The target is a DUF952 domain-containing protein from Actinomycetota: MTRLLHITERALWDAAREAGTYEMSTRGKTLGDVGFIHCSLPEQLPGVAAFLYGGYDGPDELVVLDIDSARVTAPVRFEAARPGAEEFPHIYGPLPVDAVVEVSPWGAS

The starting binder is an antibody Fv: VH: QVQLQESGPGLVKPSETLSLTCSISGVSISNLYLSWIRQSPGKGLEWIGYILSTGITNYNPSLKSRLTISVDTSKNQFSLKITSVTAADTAVYYCASSESEFSLSFEYWGQGTPVTVSS VL: EIVLTQSPATLSVSPGGRASLSCRASQSIGRYLSWYQQKPGQAPRLVIYGASRLATDISPRFSGSRSGTDFNLTISRMQSGDFAVYFCQQDMSAQLTFGQGTKLEIK

Co-folded model of the target and the binder:
Amino acid sequence: MTRLLHITERALWDAAREAGTYEMSTRGKTLGDVGFIHCSLPEQLPGVAAFLYGGYDGPDELVVLDIDSARVTAPVRFEAARPGAEEFPHIYGPLPVDAVVEVSPWGAS
Amino acid sequence: QVQLQESGPGLVKPSETLSLTCSISGVSISNLYLSWIRQSPGKGLEWIGYILSTGITNYNPSLKSRLTISVDTSKNQFSLKITSVTAADTAVYYCASSESEFSLSFEYWGQGTPVTVSS
Amino acid sequence: EIVLTQSPATLSVSPGGRASLSCRASQSIGRYLSWYQQKPGQAPRLVIYGASRLATDISPRFSGSRSGTDFNLTISRMQSGDFAVYFCQQDMSAQLTFGQGTKLEIK
Repeated sequence: MTRLLHITERALWDAAREAGTYEMSTRGKTLGDVGFIHCSLPEQLPGVAAFLYGGYDGPDELVVLDIDSARVTAPVRFEAARPGAEEFPHIYGPLPVDAVVEVSPWGAS
Repeated sequence: QVQLQESGPGLVKPSETLSLTCSISGVSISNLYLSWIRQSPGKGLEWIGYILSTGITNYNPSLKSRLTISVDTSKNQFSLKITSVTAADTAVYYCASSESEFSLSFEYWGQGTPVTVSS
Repeated sequence: EIVLTQSPATLSVSPGGRASLSCRASQSIGRYLSWYQQKPGQAPRLVIYGASRLATDISPRFSGSRSGTDFNLTISRMQSGDFAVYFCQQDMSAQLTFGQGTKLEIK
């Protein structure tokens, strides 16, 4: 059972809770734009957050979705963008909201 | 070392289809953003669209109705078709690839291929 | 649609001097701004990504900065190879856009 993490804006998570599925990939891009939801292992998240949200000036709170990979209905693949690059977990389809077992604030510092 | 090379006809008649192929060597095309970008005199750079190895595409809305981008992962190639071309489609066409899955910053470019739409 | 407006259209700088090029986004794009250098007859070359990060094999004489939706490219100690057209490009959304370019020419 692998814990997968995904950083997002609280408003996007709130909308997903009402819709039943989460369908964003990375900041500014949807599941439909990319084909998968970009996730991180716990040790990868600080670097990903710095890259995607460094200097974030949006009005919203950033949150981390803690995903139980056993509850994910779409294929999960660990992939790098190119040979020798760092691999990240990718969820190839909509994420059921009940696969998210915890939501935590990010960027309190 | 990553190399991209455009190929295809340099002259296309009006109302016909522009068709180009980009061949990629030195990298697998999985999880990279593979894009077509064109540059015409006086218009600068115009992003046409991208494709991922899974077949997911995004197109410039101004071209979307005439545009097809396809990928063939077995040949490490992706292609562009623009139907019903006019003189406005005359440009130098570039293929380009991202290096990262986090952003569409194009580290790798082909050398460009000029395409003229003329009778 | 996110519009990128570059200024000035043309900038004249003496060799050894310092150039500062501006790109303004029509809405917030975070740090999702890249800069490209293009010499005549060549493809664009990535010089800055993520607003301020140097691309591979680019001289640290190039630097990028961001203040809100305003982005700058600075080139110190201008060399002959730096005189080119420079484009900014955003990828905050999946609909990518480029600025119209700034021509950097020898004074």

The site on the target includes a hydrophobic patch (Val48, Phe51, Leu52, Phe88), two histidines (His38, His90) and the stretches from Arg27 to Phe36 and Glu79 to Pro83. Every structure and binding effect here is computed by a predictive model, not measured.

Numbering is sequential along each chain. Antibody residues are marked heavy or light, and all others are the target's. Each mutant is made from and compared with the template, the best design so far.

Q: Heavy Tyr33 grazes target Lys29 and Val34, heavy Ser103 rests on Phe51, and light Asp91 makes a backbone hydrogen bond with Lys29. Would mutating heavy Tyr33 to Trp, heavy Ser103 to Met and light Asp91 to Glu be worthwhile?

A: No, predicted binding declines sharply, and no reliable pose emerges. All three side chains grow, so crowding is plausible, but none can be singled out.

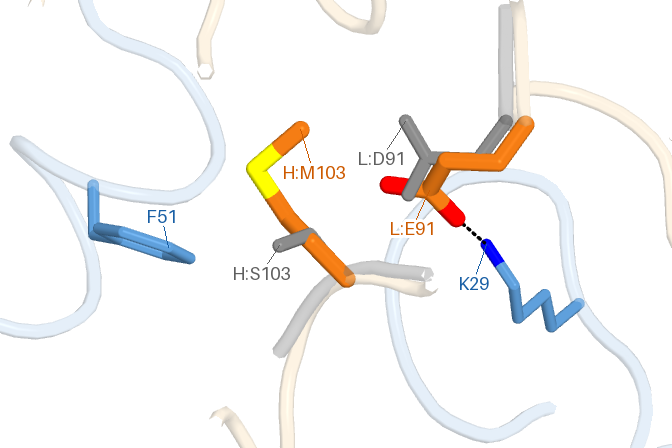
Light Asp91 to Glu and heavy Ser103 to Met near target Lys29 and Phe51, with old side chains gray, new ones orange and target residues blue. In every panel, a dashed line is a polar contact in that particular model; only those that persist from model to model count as bonds in the text.

Q: Heavy Leu32 contacts target Ala81, heavy Glu101 hydrogen-bonds to His90, and light Tyr32 lies against Arg27 and Leu52. How would you categorise heavy Leu32 to Tyr, heavy Glu101 to Leu and light Tyr32 to Phe together?

A: Strongly affinity-reducing in the prediction, with no dependable pose. Two hydrogen-bonding groups vanish while heavy position 32 grows, and any of these could matter.

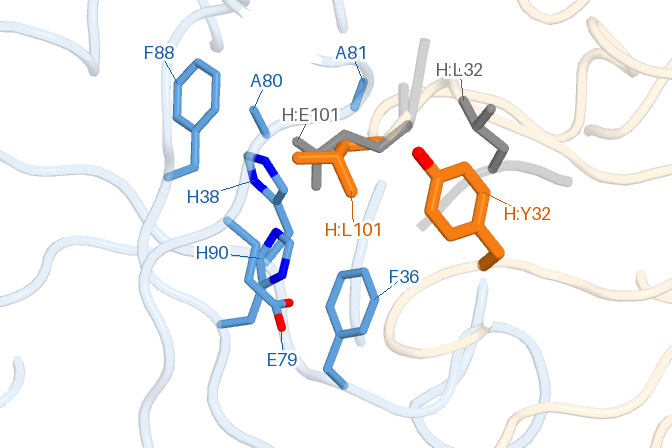
Heavy Glu101 to Leu and heavy Leu32 to Tyr near target His38, Ala81 and His90.

Q: Heavy Ser30 skims target Ala80 and Ala81, heavy Asn31 contacts Glu79 and Ala80, and light Gly30 skims Arg27. Do heavy Ser30 to Ile, heavy Asn31 to Leu and light Gly30 to Tyr make a better or worse binder?

A: A better predicted binder, and the new template. Heavy Ile30 covers Ala81 to Pro83, while heavy Leu31 meets Phe36, Glu79 and Ala81 and pairs backbones with Ala81. Light Tyr30 reaches Arg27, Tyr56 and Gly58. Added nonpolar packing may help, though the credit cannot be divided here.

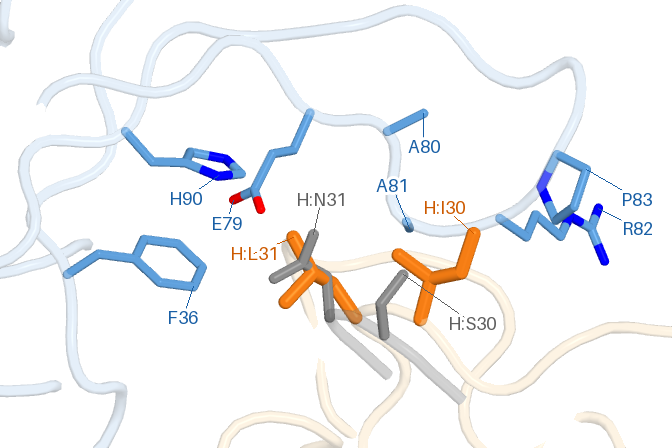
Heavy Asn31 to Leu and heavy Ser30 to Ile near target Phe36, Glu79 and Ala81.

Q: Heavy Leu32, in CDR-H1, sits against target Ala81. If heavy Leu32 to Phe were adopted, would it be worth keeping?

A: No, modelled binding falls steeply. The ring still meets Ala81, but heavy Leu31 loses Phe36 and Glu79, and heavy Val27 loses Arg82. The extra bulk probably shifts the loop.

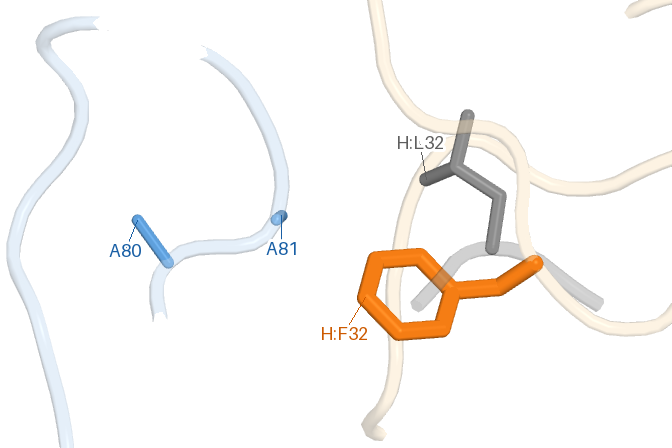
Heavy Leu32 to Phe beside target Ala80 and Ala81.

Q: Heavy Val27 contacts target Arg82, heavy Ile30 covers Ala81 to Pro83, and heavy Ile56 meets Val34 and Gly35. What category fits heavy Val27 to Thr, heavy Ile30 to Val and heavy Ile56 to His?

A: About affinity-neutral, as computed, so the template stays. Heavy His56 spreads across Gly32 to Gly35, while the other two lose contact. Gains and losses may cancel.

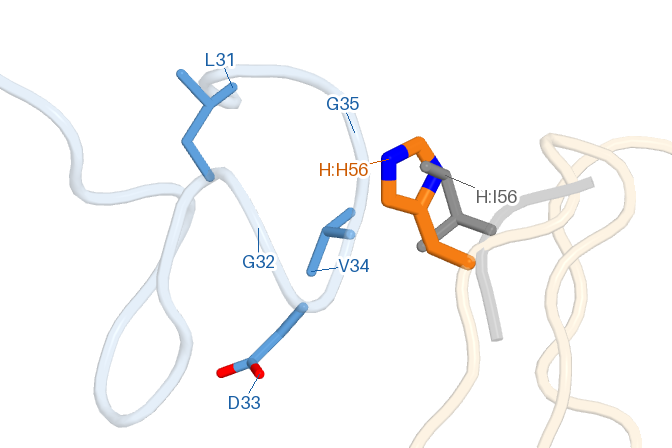
Heavy Ile56 to His along target Gly32 to Gly35.

Q: Light Tyr30 hydrogen-bonds to target Arg27 and leans on Tyr56 and Gly58. Could you assess whether light Tyr30 to Gly gives a better or worse binder?

A: Better, the model predicts, and this becomes the template. The restored glycine only brushes Arg27, and light Tyr32 loses a hydrogen bond, so contacts do not explain the gain. The earlier improvement evidently came from the heavy-chain pair, which remains.

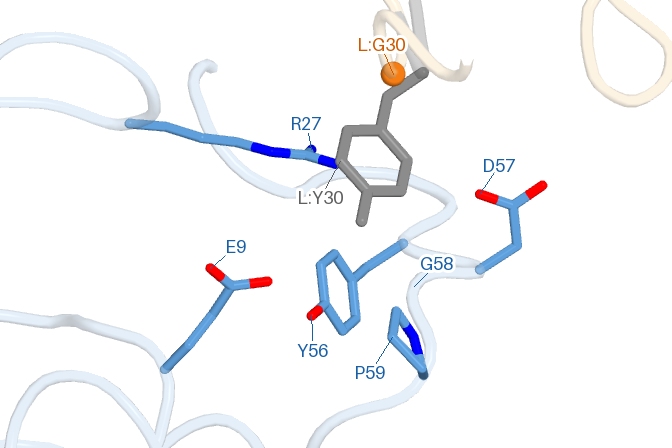
Light Tyr30 to Gly near target Arg27, Tyr56 and Gly58.

Q: Light Gly30, in CDR-L1, only brushes target Arg27. Would light Gly30 to Asn be worth adopting?

A: No, expected binding drops heavily. The asparagine skims Tyr56 to Gly58. New hydrogen bonds appear elsewhere, but light Tyr32 loses its packing on Leu52 and light Met92 on Arg27. Since glycine beats both tyrosine and asparagine, this loop may need its small size or backbone freedom.

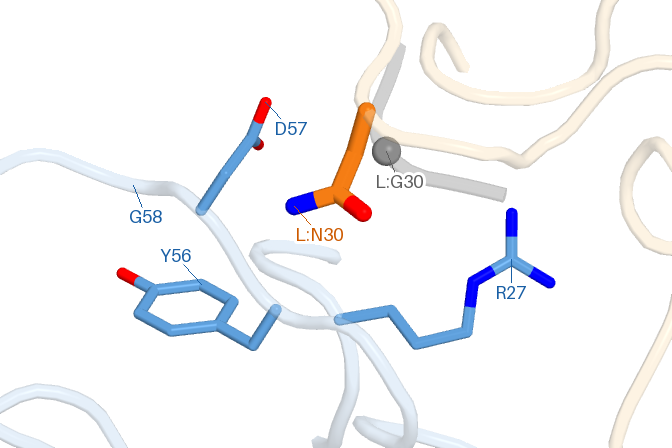
Light Gly30 to Asn near target Arg27 and Tyr56 to Gly58.

Q: Heavy Glu101, in CDR-H3, hydrogen-bonds to target His38 and His90. Is heavy Glu101 to Ile affinity-enhancing, reducing or neutral?

A: Severely affinity-reducing in the model, with no credible pose. Isoleucine cannot hydrogen-bond through its side chain, so it probably leaves both histidines without their polar partner.

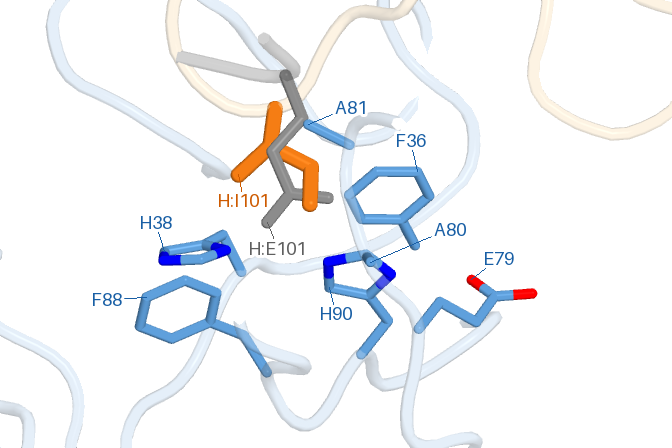
Heavy Glu101 to Ile near target His38 and His90.

Q: Heavy Ser103 rests on target Phe51. Does heavy Ser103 to Gly turn this into a better or worse binder?

A: A far worse predicted binder, with no trustworthy pose. Glycine gives up the side chain facing Phe51 and may also make CDR-H3 too flexible.

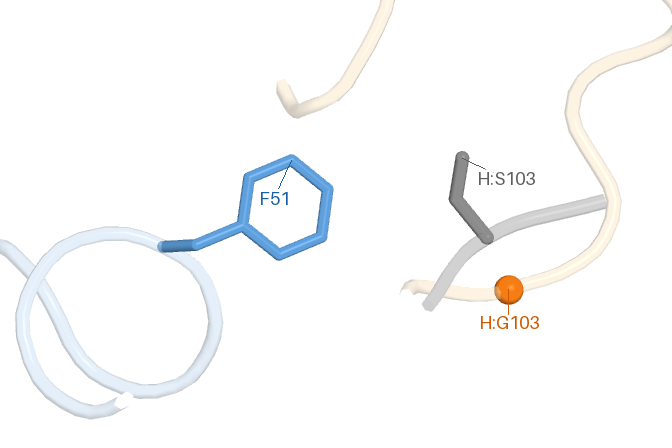
Heavy Ser103 to Gly beside target Phe51.

Q: Heavy Leu104 lies along target Lys29, heavy Tyr108 has no lasting contact, and light Tyr32 meets Arg27 and Leu52. Would heavy Leu104 to Glu, heavy Tyr108 to Trp and light Tyr32 to Trp be worth keeping?

A: No, computed binding declines greatly. Heavy Glu104 forms a salt bridge with Lys29, light Trp32 adds Phe51, and heavy Trp108 stays unengaged. However, heavy Leu32, heavy Ile56 and heavy Ser103 each lose a contact, suggesting that the fit shifts.

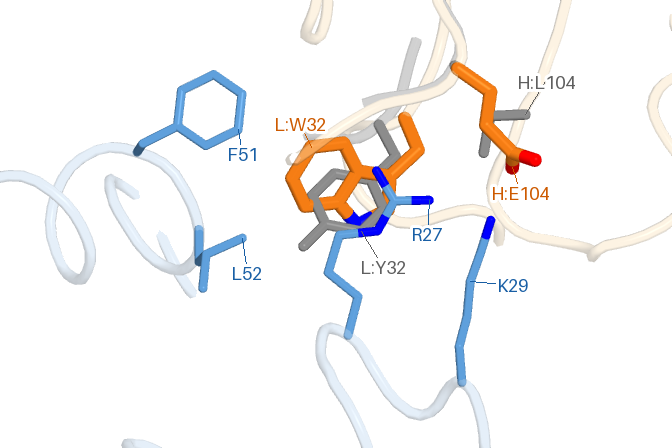
Light Tyr32 to Trp and heavy Leu104 to Glu near target Arg27, Lys29, Phe51 and Leu52.

Q: Heavy Leu31 contacts target Phe36, Glu79 and Ala81, heavy Glu101 holds both histidines, and heavy Phe106 has no regular contact. How do you classify heavy Leu31 to Gly, heavy Glu101 to Ile and heavy Phe106 to Asp?

A: Strongly affinity-reducing, as predicted, and the pose is unresolved. Heavy Glu101 to Ile does this alone, so we learn little about its companions.

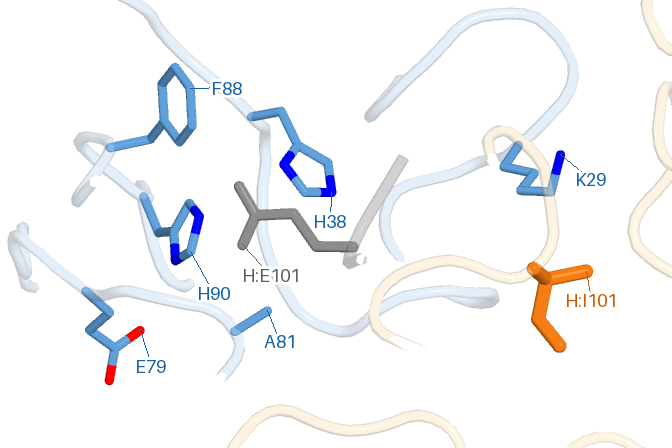
Heavy Glu101 to Ile near target His38 and His90, with the mutant laid onto the template's pose.

Q: Heavy Asn58 grazes target Asp33, heavy Glu99 forms a salt bridge with Arg82, and heavy Phe102 nestles among His38, Val48, Phe51 and Phe88. Is the binder better or worse with heavy Asn58 to His, heavy Glu99 to Thr and heavy Phe102 to Tyr?

A: Much worse in the prediction, without a convincing pose. Losing the charge pair or pushing a hydroxyl into a largely hydrophobic pocket could each be responsible.

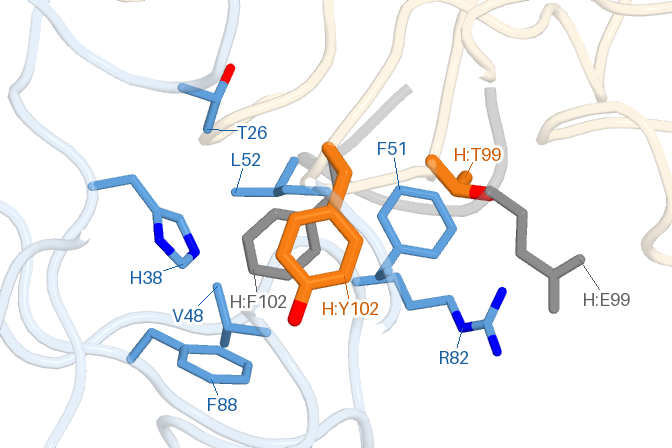
Heavy Phe102 to Tyr and heavy Glu99 to Thr near target Val48, Phe51, Arg82 and Phe88.

Q: Heavy Tyr33 grazes target Lys29 and Val34, heavy Tyr108 has no lasting contact, and light Ser93 skims Gly28 and Lys29. Would heavy Tyr33 to Phe, heavy Tyr108 to Lys and light Ser93 to Ile be worthwhile?

A: Not especially; predicted binding barely changes, and the template stays. Heavy Phe33 settles against Val34, while the other two remain peripheral. The hydroxyl of heavy Tyr33 seems dispensable.

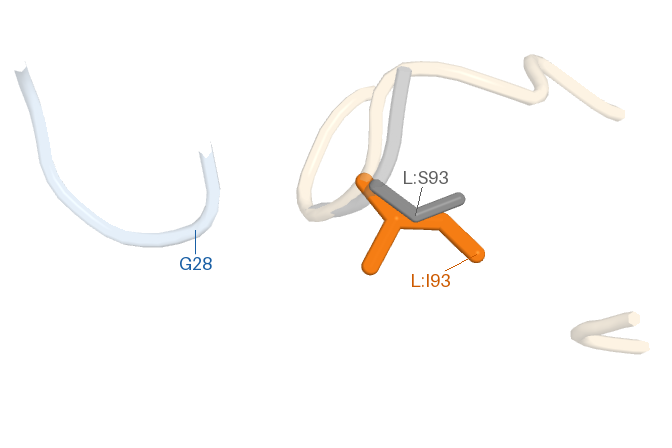
Light Ser93 to Ile beside target Gly28.

Q: Heavy Leu31 contacts target Phe36, Glu79 and Ala81, heavy Glu99 pairs with Arg82, and heavy Phe102 fills the hydrophobic pocket. How would you categorise heavy Leu31 to Asn, heavy Glu99 to Trp and heavy Phe102 to Leu?

A: Markedly affinity-reducing, as modelled. Heavy Asn31 trades packing for hydrogen bonds to Glu79 and Tyr92. Heavy Trp99 meets Arg82 without a salt bridge, and heavy Leu102 misses Val48 and Phe88. Any of these losses may contribute.

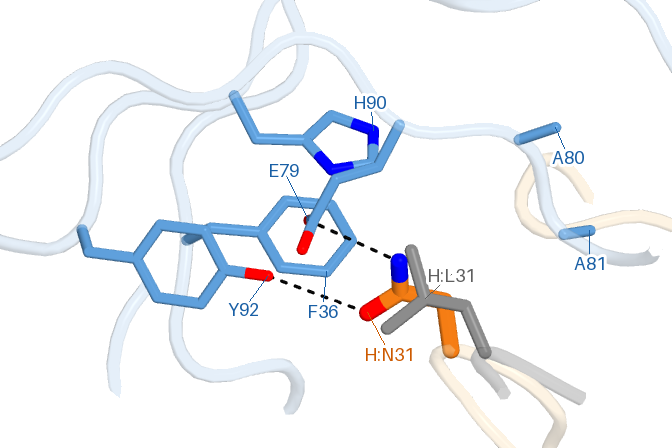
Heavy Leu31 to Asn near target Phe36, Glu79 and Tyr92.

Q: Heavy Val27 contacts target Arg82, heavy Ile30 now only skims Ala81, and heavy Leu31 meets Phe36, Glu79 and Ala81. Do heavy Val27 to Phe, heavy Ile30 to Ser and heavy Leu31 to Met give a better or worse binder?

A: A better predicted binder, which becomes the template. Heavy Phe27 lies against Arg82, and heavy Ser30 hydrogen-bonds to the Ala80 backbone. Heavy Met31 keeps the leucine's contacts and adds Ala80 and His90. Its longer, flexible chain may fit more fully, though no mutant isolates that effect.

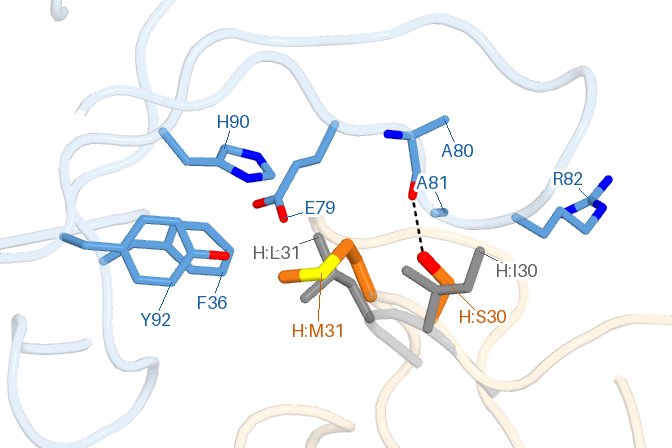
Heavy Leu31 to Met and heavy Ile30 to Ser near target Phe36, Ala80 and His90.

Q: Heavy Leu52 contacts target Val34, heavy Asn58 hydrogen-bonds to Asp33, and heavy Tyr108 brushes Arg82. If heavy Leu52 to Ile, heavy Asn58 to Ser and heavy Tyr108 to Phe were adopted, would they be worth keeping?

A: No, expected binding declines. Heavy Ile52 retains Val34, but the other two lose touch with the target. Serine may be too short to reach Asp33.

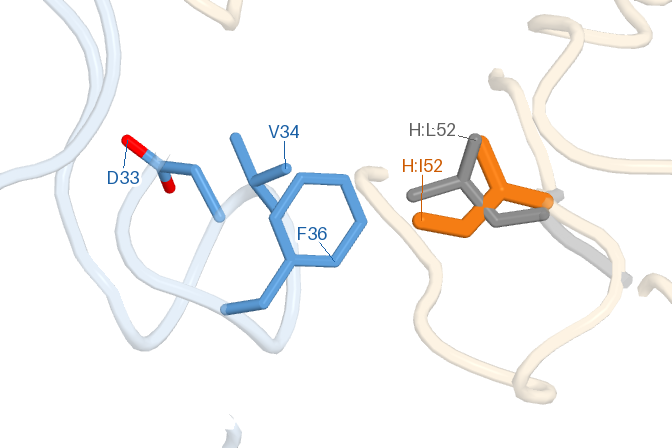
Heavy Leu52 to Ile near target Asp33, Val34 and Phe36.

Q: Heavy Tyr33 grazes target Lys29 and Val34. Which category fits heavy Tyr33 to Arg?

A: Strongly affinity-reducing by prediction, with no reliable pose. A positive charge may sit poorly beside Lys29 and nonpolar Val34, where phenylalanine appeared acceptable.

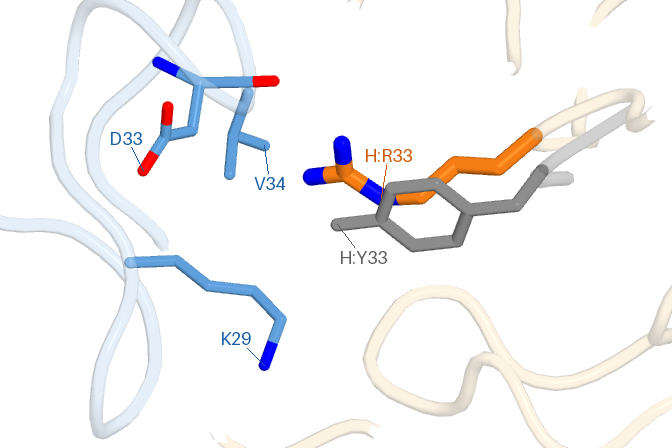
Heavy Tyr33 to Arg near target Lys29, Asp33 and Val34, with the mutant laid onto the template's pose.

Q: Heavy Glu101 still hydrogen-bonds to target His38 and His90. On this template, does heavy Glu101 to Ile make a better or worse binder?

A: A far worse predicted binder, again without a dependable pose. The remodelled CDR-H1 apparently cannot make up for the missing carboxylate.

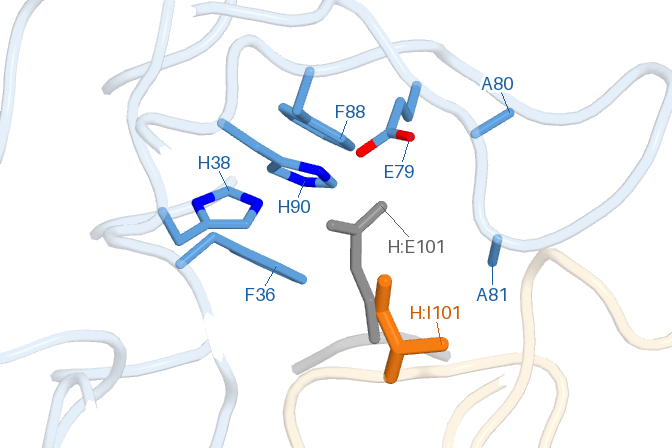
Heavy Glu101 to Ile near target His38 and His90, with the mutant laid onto the template's pose.

The best design differs from the start only by heavy Val27 to Phe and heavy Asn31 to Met. It is predicted to bind far better, with a confidently modelled interface: VH: QVQLQESGPGLVKPSETLSLTCSISGFSISMLYLSWIRQSPGKGLEWIGYILSTGITNYNPSLKSRLTISVDTSKNQFSLKITSVTAADTAVYYCASSESEFSLSFEYWGQGTPVTVSS VL: EIVLTQSPATLSVSPGGRASLSCRASQSIGRYLSWYQQKPGQAPRLVIYGASRLATDISPRFSGSRSGTDFNLTISRMQSGDFAVYFCQQDMSAQLTFGQGTKLEIK

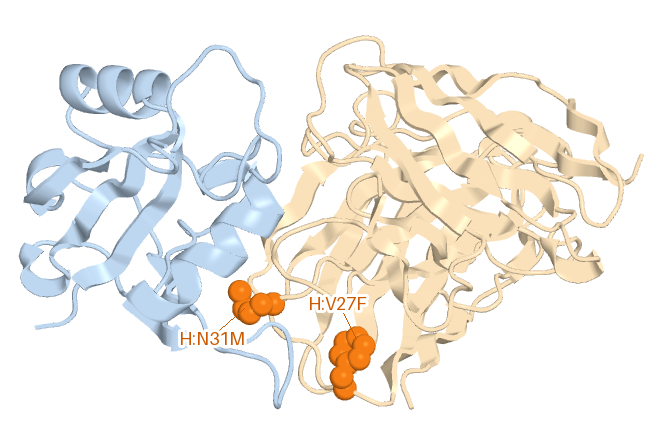
The final complex, with the target pale blue, the binder pale orange and side chains that differ from the start as orange spheres.

For this target, the predictions favor a glutamate at heavy 101 facing His38 and His90, a serine at heavy 103 against Phe51, and a glycine at light 30. They also favor a hydrophobic side chain at heavy 31, with methionine accompanied by heavy Phe27 against Arg82 in the best design.

Evidence from combined mutations, which is less certain, supports keeping heavy Phe102 in the hydrophobic pocket, heavy Glu99 opposite Arg82, heavy Asn58 at Asp33 and light Tyr32 against Arg27 and Leu52.

The predictions argue against a nonpolar side chain at heavy 101, an aromatic ring at heavy 32, arginine at heavy 33 and glycine at heavy 103. New contacts appear to be worth little when they displace existing ones.